# Reshaping a minibinder against a Bifidobacterium WhiB family regulator

The surface covered by this 64-residue minibinder ran across several helices, strands and loops of its target, a WhiB family transcriptional regulator from Bifidobacterium. It mixed nonpolar patches with charged side chains and exposed backbone. All structures were models, and each gain, loss or preservation of binding was assessed by computation rather than experiment.

Target sequence: MSGIGVCAQIAAKDPERADRMWGMVLGEDGEYSLDRPARAMGRQLCDQCPLRVDCLSRALVSPVRDNTIIGGLSYEERTILARRVAKAFDTASRRIHKLSQPAVRDWLAGHPEIIICAKDARHQMWRQKKQRREPVSAQGTLF

Starting binder: QNEFKPLTKEEAIKFAKYLAKENGASEKVLEEVIKLIESFKDKKKILASTVTFYLNMALVEEDQ

Predicted structure:
């Protein structure tokens, strides 16, 4: 896998580091968790990767659920992105895997702002979940 | 298959074959993913998410 982005080079040489940066970590207790600092670094590398749109387009047309960071986005963020891409192609979200990967890639390349919007939308959902624990004080916080 | 379950090398290869079929991956792409899985020590467990990540990278590389 040499000759593509930094993530492929790390995965080939140090797969445990790649798991920390883009995947899950198996702890000594046998439980899986996220390494949040390493994942933040993995996201930063993807955000600067010239193959980001290629990676996202491949992930979007894949019918398989995952728990990795691909193209700088989590599965949940990619689900939000998928809904917006499906709307642009006048199709249902569950049918996005039937779209042409090059067509999705080219569309994403022409609409780079949609990726940022998917991250922002997921972040808003996170804030709303936290605010439900303190509903009175939380409703005015974001504006 | 459970994306959190640790896999033996054999299980990871079976999962890679399943993923390759679901993504329409070429035999060359699948061979590259299997080669990477086989390069690591047998005693280490392999996450399903790692296999998914490897396949996506190999597909992107072939697209170039």
């Amino acid at each position: 896998m040499s000759g593509i982005g930094v993530c492929a080079q790390i995965a080939a040489k140090d797969p445990e580091r790649a798991d920390r940066m883009w995947g899950m970590v198996l702890g000594e207790d046998g439980e899986y968790s996220l390494d949040r600092p390493a994942r933040a670094m993995g996201r930063q590398l993807c955000d600067q990767c010239p193959l980001r749109v290629d990676c996202l387009s491949r992930a979007l047309v894949s019918p398989v659920r995952d728990n990795t960071i691909i193209g700088g986005l989590s599965y949940e963020e990619r689900t939000i992105l998928a809904r917006r891409v499906a709307k642009a192609f006048d199709t249902a979200s569950r049918r996005i895997h039937k779209l042409s990967q090059p067509a999705v890639r080219d569309w994403l390349a022409g609409h780079p702002e949609i990726i940022i919007c998917a991250k922002d939308a997921r972040h808003q959902m996170w804030r709303q979940k936290k605010q439900r624990r303190e509903p009175v004080s939380a409703q005015g916080t974001l504006f | 298959q459970n994306e959190f379950k640790p896999l033996t090398k054999e299980e990871a290869i079976k999962f890679a074959k399943y993923l390759a079929k679901e993504n329409g991956a070429s035999e060359k792409v699948l061979e590259e993913v299997i080669k990477l899985i086989e390069s690591f020590k047998d005693k280490k467990k392999i996450l399903a998410s790692t296999v998914t990540f490897y396949l996506n990278m190999a597909l992107v590389e072939e697209d170039q």

The binder's third helix lay along target residues including Cys7, Trp22 and Ile70, with its loops and other helices touching the surroundings. Each variant mutated the best binder so far, called the baseline, and was compared with it.

## Variant 1

Two loop residues changed, Phe4 to Asn and Phe40 to Tyr. Phe4 had touched target Met24, Tyr32 and Asn67, while Phe40 had rested on target Pro15.

Predicted binding was stronger, and this became the baseline. Asn4 kept a backbone hydrogen bond to target Tyr32 and added a hydrogen bond to Asn67. Tyr40 retained Pro15 and hydrogen-bonded to target Asp19. Either new polar contact may have contributed.

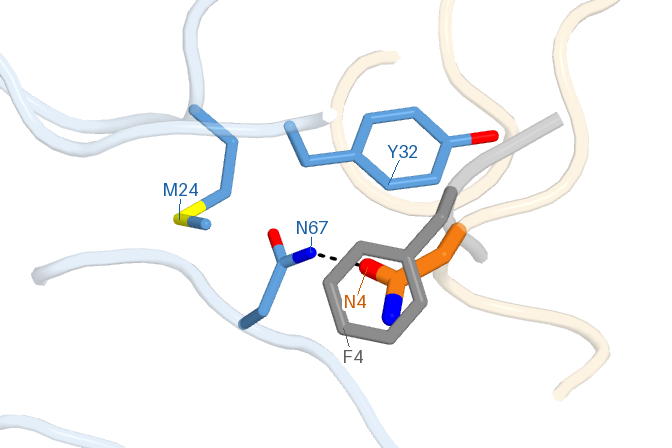
Phe4 to Asn beside target Met24, Tyr32 and Asn67, with the old side chain gray, the new one orange and target residues blue. Here and below, any dashes link polar atoms that lie close in one sampled model; the text counts only contacts that most of the models share.

## Variant 2

The mutations were Met57 to Glu in helix 3 and Gln64 to Gly at the tail. Met57 had contacted target Met1, Cys7 and Ala8, and Gln64 target Ile4 and Leu51.

The pair was predicted to be severely damaging, and no reliable binding arrangement emerged. Putting a charge against a nonpolar patch was a plausible cause, though glycine also removed a contacting side chain.

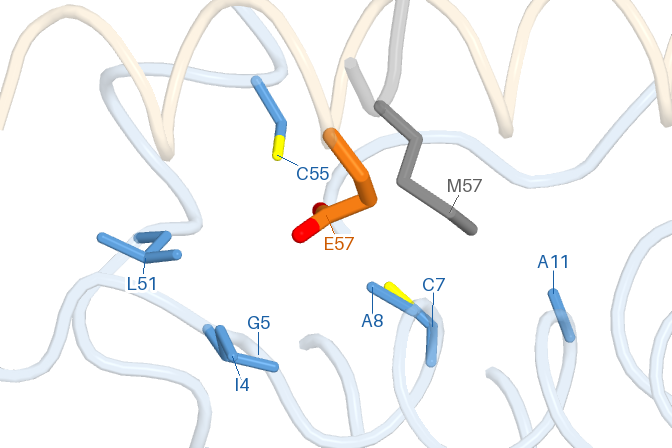
Met57 to Glu with target Cys7, Ala8, Ala11 and neighbors.

## Variant 3

Next came Leu47 to Arg and Ser49 to Asn. Loop residue Leu47 had lain against target Met24 and Tyr32. Ser49, in helix 3, had touched target Asp66 and hydrogen-bonded to Asn67.

These mutations were expected to hurt. Arg47 gained a salt bridge to target Asp66, and Asn49 hydrogen-bonded there too, but both Ser49's and Asn4's bonds to target Asn67 disappeared. The new interactions apparently did not repay that loss.

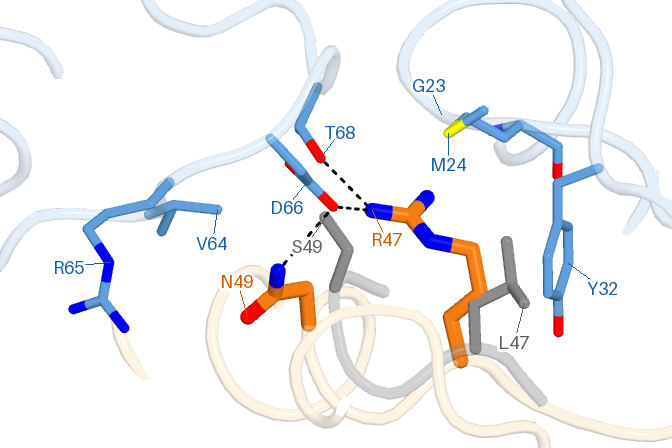
Leu47 to Arg and Ser49 to Asn near target Met24, Tyr32 and Asp66.

## Variant 4

A single mutation, Ser49 to Lys, replaced the serine hydrogen-bonded to target Asn67.

Predicted binding was much weaker. Lysine reached the backbone of target Gly23 instead, while binder Glu3 lost its salt bridge to Arg65 and binder Asn4 its bond to Asn67. The long side chain probably disturbed the fit against this target loop.

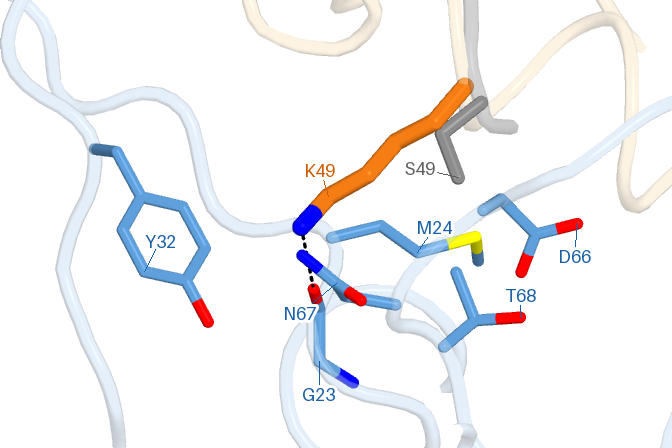
Ser49 to Lys among target Gly23, Asp66, Asn67 and Thr68.

## Variant 5

This variant combined Lys41 to Arg with Thr50 to Ser. Lys41, in a loop, had no consistent partner, and Thr50, in helix 3, only grazed target Asp19.

The combination was predicted to be advantageous and became the baseline. Arg41 formed a salt bridge with target Glu16, and Ser50 hydrogen-bonded to Asp19. Both suited this acidic stretch, although their contributions could not be separated.

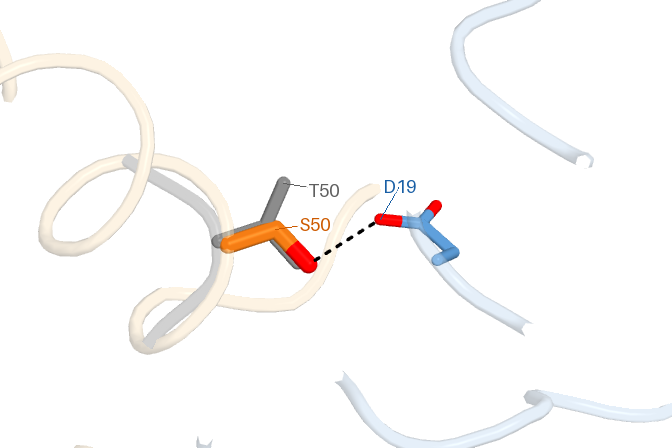
Thr50 to Ser next to target Asp19.

## Variant 6

Leu19 to Phe altered a helix 1 contact with target Val64, while Arg41 to Phe replaced the partner of target Glu16.

Together they were expected to hurt considerably. Phe19 still touched Val64, but Phe41 found no lasting contact, and binder Asn4 released target Asn67. Losing the salt bridge may have mattered, as may the extra bulk at position 19.

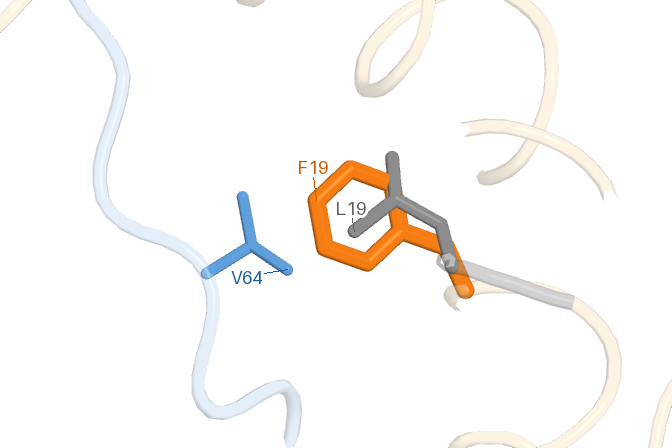
Leu19 to Phe beside target Val64.

## Variant 7

Here the mutations were Glu32 to Tyr in helix 2 and Leu59 to Gln in helix 3. Glu32 had touched target Met1 and bonded to its backbone, and Leu59 had leaned on target Arg58.

Both were predicted to be tolerated, with no clear gain, so the baseline stood. Each replacement touched the same partner, suggesting that these contacts depended little on side-chain identity.

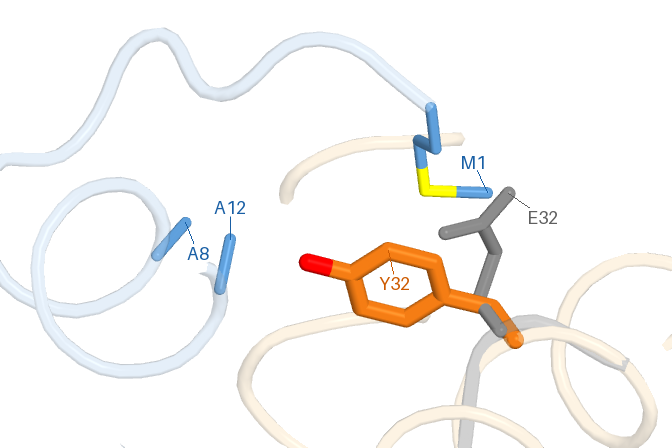
Glu32 to Tyr near target Met1, Ala8 and Ala12.

## Variant 8

Lys5 to Tyr was paired with Ser49 to Tyr. Loop residue Lys5 had brushed target Tyr32, and Ser49 had bonded to the backbone of target Asn67.

Predicted binding was far weaker. Tyr5 only skimmed target Met24, while Tyr49 reached Trp22 and the Ile69 backbone. The binder shifted and its N-terminal loop lost contacts, perhaps because the ring needed more room than serine had.

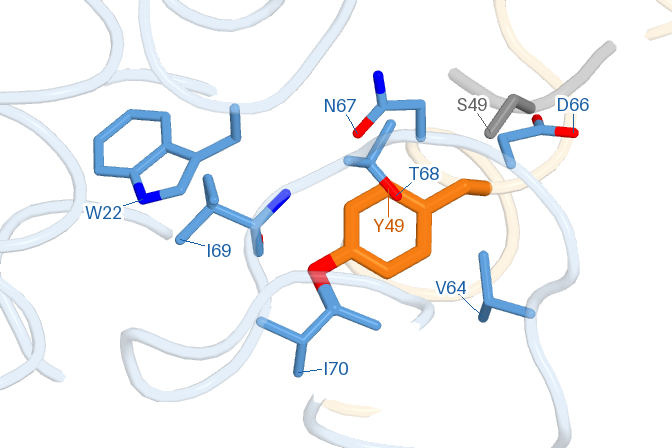
Ser49 to Tyr with target Trp22, Asn67 and Ile69.

## Variant 9

Glu61 to Ala shortened a helix 3 residue that had touched target Gly3 and Ile4 and hydrogen-bonded to the Ile4 and Gly5 backbone.

Predicted binding was essentially unchanged, and the baseline was kept. Alanine made only glancing contact with target Met1 and Ile4, so those hydrogen bonds apparently contributed little overall.

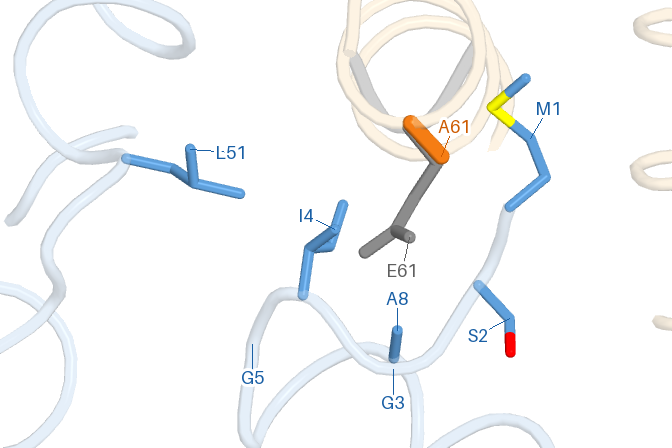
Glu61 to Ala beside target Met1, Gly3, Ile4 and Gly5.

## Variant 10

Tyr54 to Phe removed a hydroxyl from helix 3. The tyrosine had hydrogen-bonded to target Asp19 and the backbone of Pro15.

This mutation was expected to help and was carried into the baseline. Phe54 settled against target Ala11 and Pro15, and binder Lys44 gained a salt bridge to Glu16. A hydroxyl must shed water to enter an interface, and plain nonpolar packing may have been the better bargain.

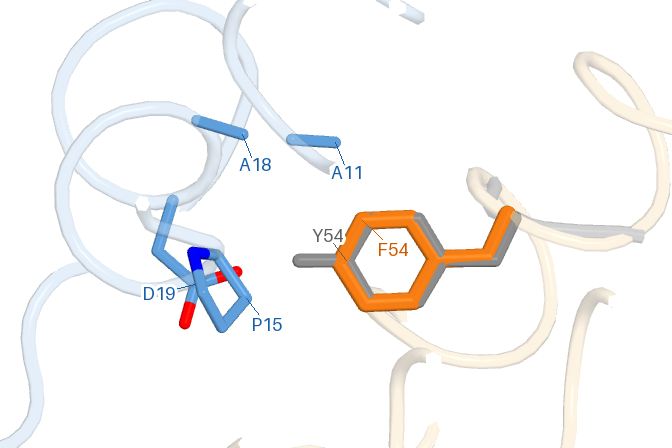
Tyr54 to Phe among target Ala11, Pro15, Ala18 and Asp19.

## Variant 11

Tyr40 to Asp accompanied Ser49 to Lys. Tyr40 had covered target Pro15, Glu16 and Asp19, and Ser49 had held the target Asn67 backbone.

Predicted binding was drastically weaker, and the binder could not be placed with confidence. Lys49 had already fared badly alone, while Asp40 probably added repulsion from the target's acidic side chains.

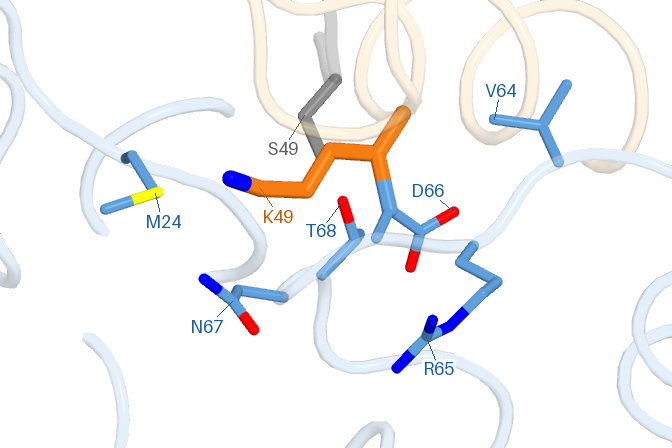
Ser49 to Lys near target Asp66, Asn67 and Thr68.

## Variant 12

The N-terminal loop received Glu3 to Pro and Asn4 to Leu. Glu3 had formed a salt bridge with target Arg65, and Asn4 had touched target Tyr32 and bonded to Asn67.

The pair was predicted to be tolerated but did not displace the baseline. Pro3 lay against target Asp66 and Asn67, and Leu4 against Met24, Tyr32 and Asn67, with a backbone bond to Tyr32. These contacts may have offset the lost polar ones.

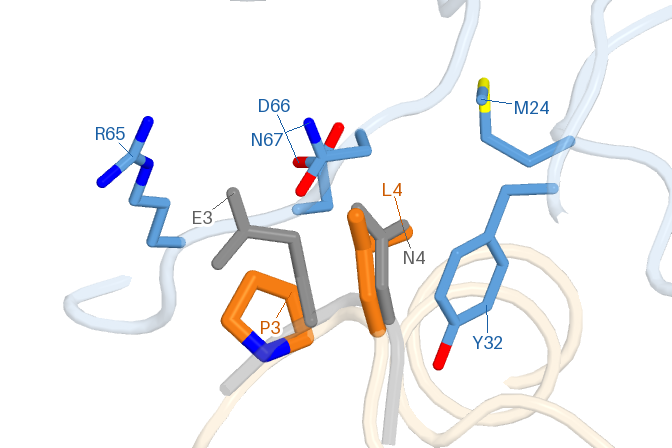
Glu3 to Pro and Asn4 to Leu with target Met24, Tyr32, Arg65 and Asn67.

## Variant 13

Leu36 to Glu changed a helix 2 residue that had packed against target Ala11.

The mutation was predicted to be highly damaging and left no trustworthy model of the complex. Alanine offers a carboxylate no partner, so burying the charge there was probably costly.

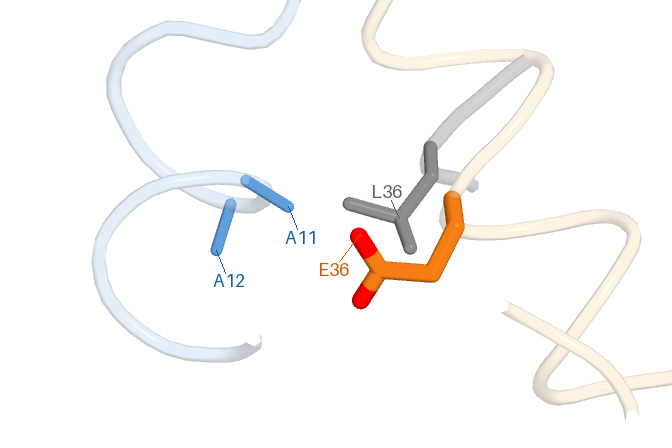
Leu36 to Glu beside target Ala11 and Ala12.

## Variant 14

The next mutations were Lys5 to Glu and Ser50 to His. Lys5 had no regular target contact, whereas Ser50 had hydrogen-bonded to target Asp19.

They were expected to hurt badly, and the binder's placement became uncertain. Histidine may have been too bulky for the serine's site, though the charge reversal could also have contributed.

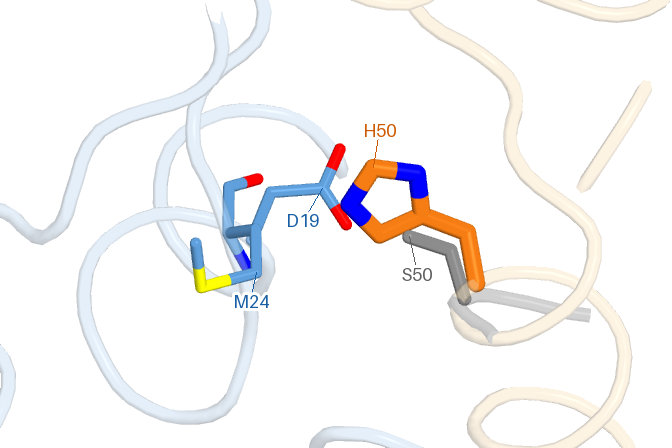
Ser50 to His near target Asp19 and Met24, with the variant overlaid on the earlier design's pose.

## Variant 15

Lys5 to Arg came with Phe53 to Trp. Lys5 had lacked a stable partner, while Phe53, in helix 3, had nestled among target Cys7, Trp22, Thr68 and Ile70.

Predicted binding stayed about level, leaving the baseline in place. Arg5 just brushed target Tyr32. Trp53 kept the old partners and added Ala18 and a bond to the Ile69 backbone, but binder Phe54 lost target Pro15. Gains and losses seemingly balanced.

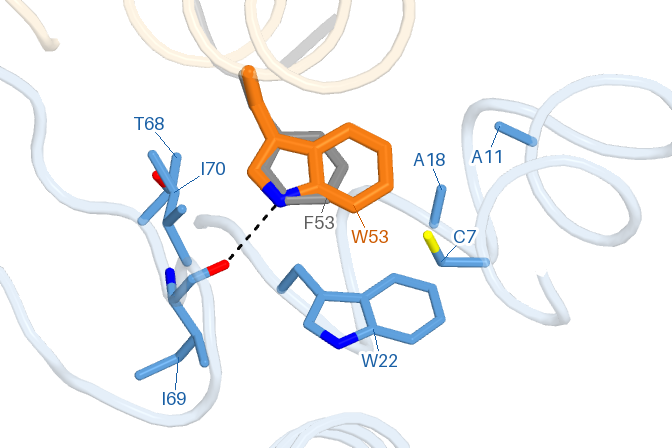
Phe53 to Trp among target Cys7, Ala18, Trp22, Ile69 and Ile70.

## Variant 16

Leu36 to Arg placed a positive charge where leucine had met target Ala11.

Predicted binding was weaker. Arginine touched target Ala11 and Ala12, but binder Phe54 lost Pro15 and binder Lys44 its salt bridge to Glu16. This patch seemed to suit neither charge, although arginine's longer carbon chain may explain why it did less harm than glutamate.

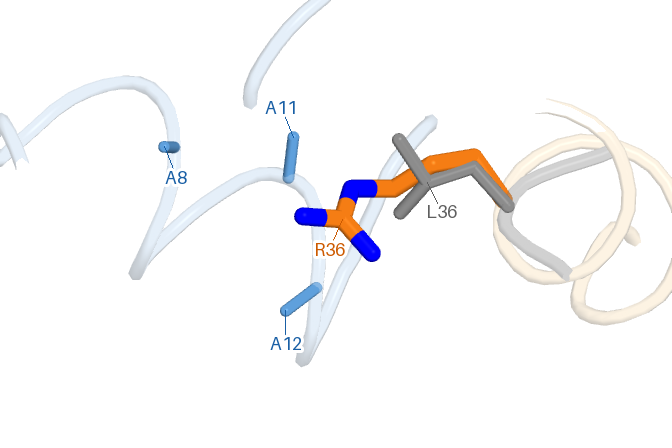
Leu36 to Arg near target Ala8, Ala11 and Ala12.

## Variant 17

Glu32 to Trp was combined with Ser49 to Tyr. Glu32 had rested on target Met1, and Ser49 had bonded to the target Asn67 backbone.

This pairing was predicted to be damaging. Trp32 added target Ala8, and Tyr49 touched Met24 and Asp66, but the serine's bond vanished and binder Glu3 lost target Arg65. Bulk at position 49 was again the likelier cause.

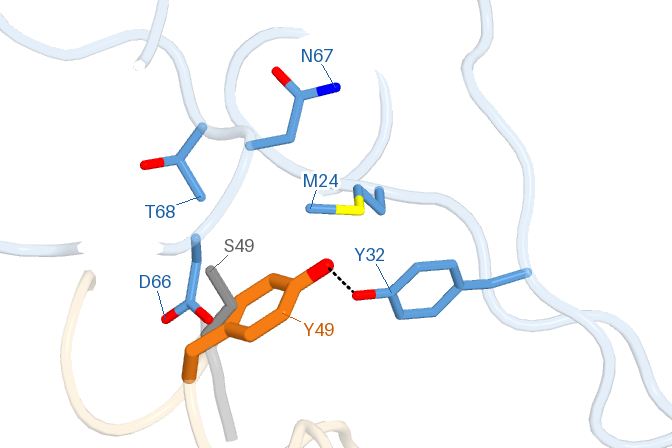
Ser49 to Tyr with target Met24, Asp66 and Asn67.

## Variant 18

Ser50 to Lys replaced a hydrogen-bond partner of target Asp19, and Gln64 to Met altered the tail's contact with target Ile4 and Leu51.

Predicted binding was much weaker. Lys50 formed a salt bridge with Asp19, but Met64 made no persistent contact, and binder Glu3 and Asn4 both lost target Asn67. Lysine's length may have disturbed the fit despite its complementary charge, though neither mutation was tested alone.

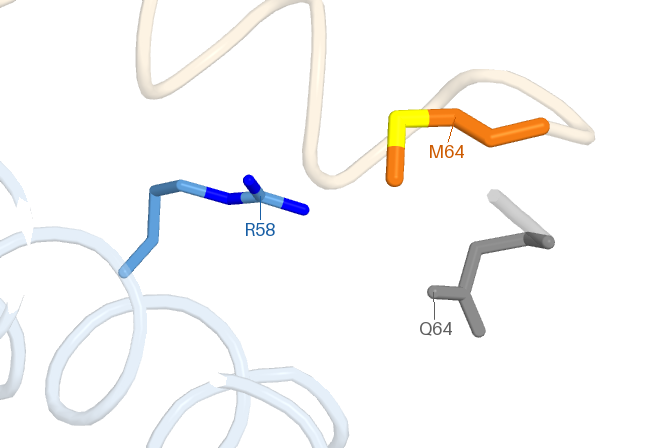
Gln64 to Met near target Arg58, with the old binder overlaid on the new pose.

## Variant 19

Lys44 to Asn and Leu47 to Met changed the loop before helix 3. Lys44 had formed a salt bridge with target Glu16 and bonded to the Leu26 backbone, while Leu47 had touched target Met24.

The mutations were expected to hurt. Asn44 kept Glu16 through a neutral hydrogen bond but lost Leu26, and Met47 exchanged Met24 for target Leu26 and Tyr32. Either the missing charge or the altered packing could have been responsible.

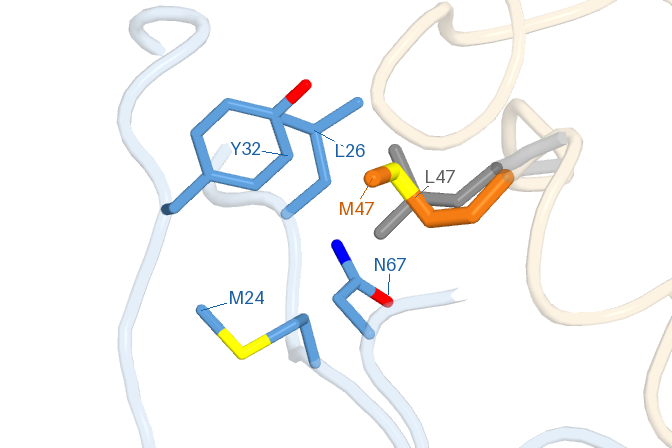
Leu47 to Met among target Met24, Leu26 and Tyr32.

## The resulting design

Variant 10 was the best overall, with a confidently modelled interface and far stronger predicted binding than the start. It carried Phe4 to Asn, Phe40 to Tyr, Lys41 to Arg, Thr50 to Ser and Tyr54 to Phe.

Final binder: QNENKPLTKEEAIKFAKYLAKENGASEKVLEEVIKLIESYRDKKKILASSVTFFLNMALVEEDQ

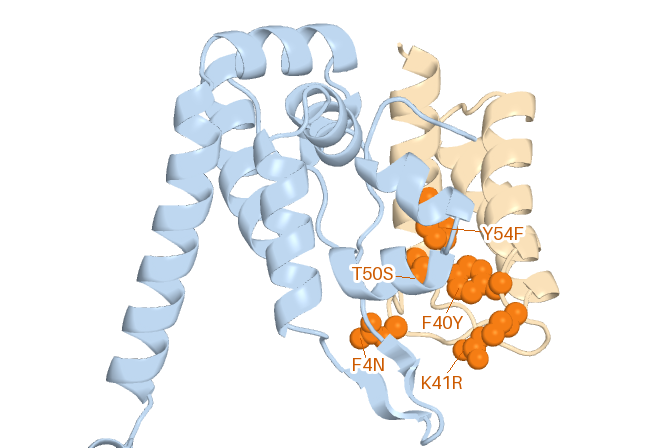
The whole final complex, with the target pale blue, the binder pale orange and side chains that differ from the start as orange spheres.

## What the predictions favored

The predictions favored a nonpolar center: binder Leu36, Phe54 and Met57 against the target's Ala11 patch, and an aromatic ring at position 53 against Cys7, Trp22 and Ile70. Binder Val60 and Asp63, never varied, contacted target Arg58.

Around target Glu16 and Asp19, the favored binder offered positive charges from Arg41 and Lys44 and hydroxyls from Tyr40 and Ser50, though that evidence came from paired mutations. Small Ser49 suited the target Asn67 backbone, and every variant enlarging it had weaker predicted binding. Binder positions 3, 4, 32, 59 and 61 allowed some variation.

The predictions argued against charge at binder position 36 and bulk at 49 and, less certainly, against acids at 40 or 57 and large side chains at 50. An added salt bridge or hydrogen bond was no guarantee of improvement when neighboring contacts were lost.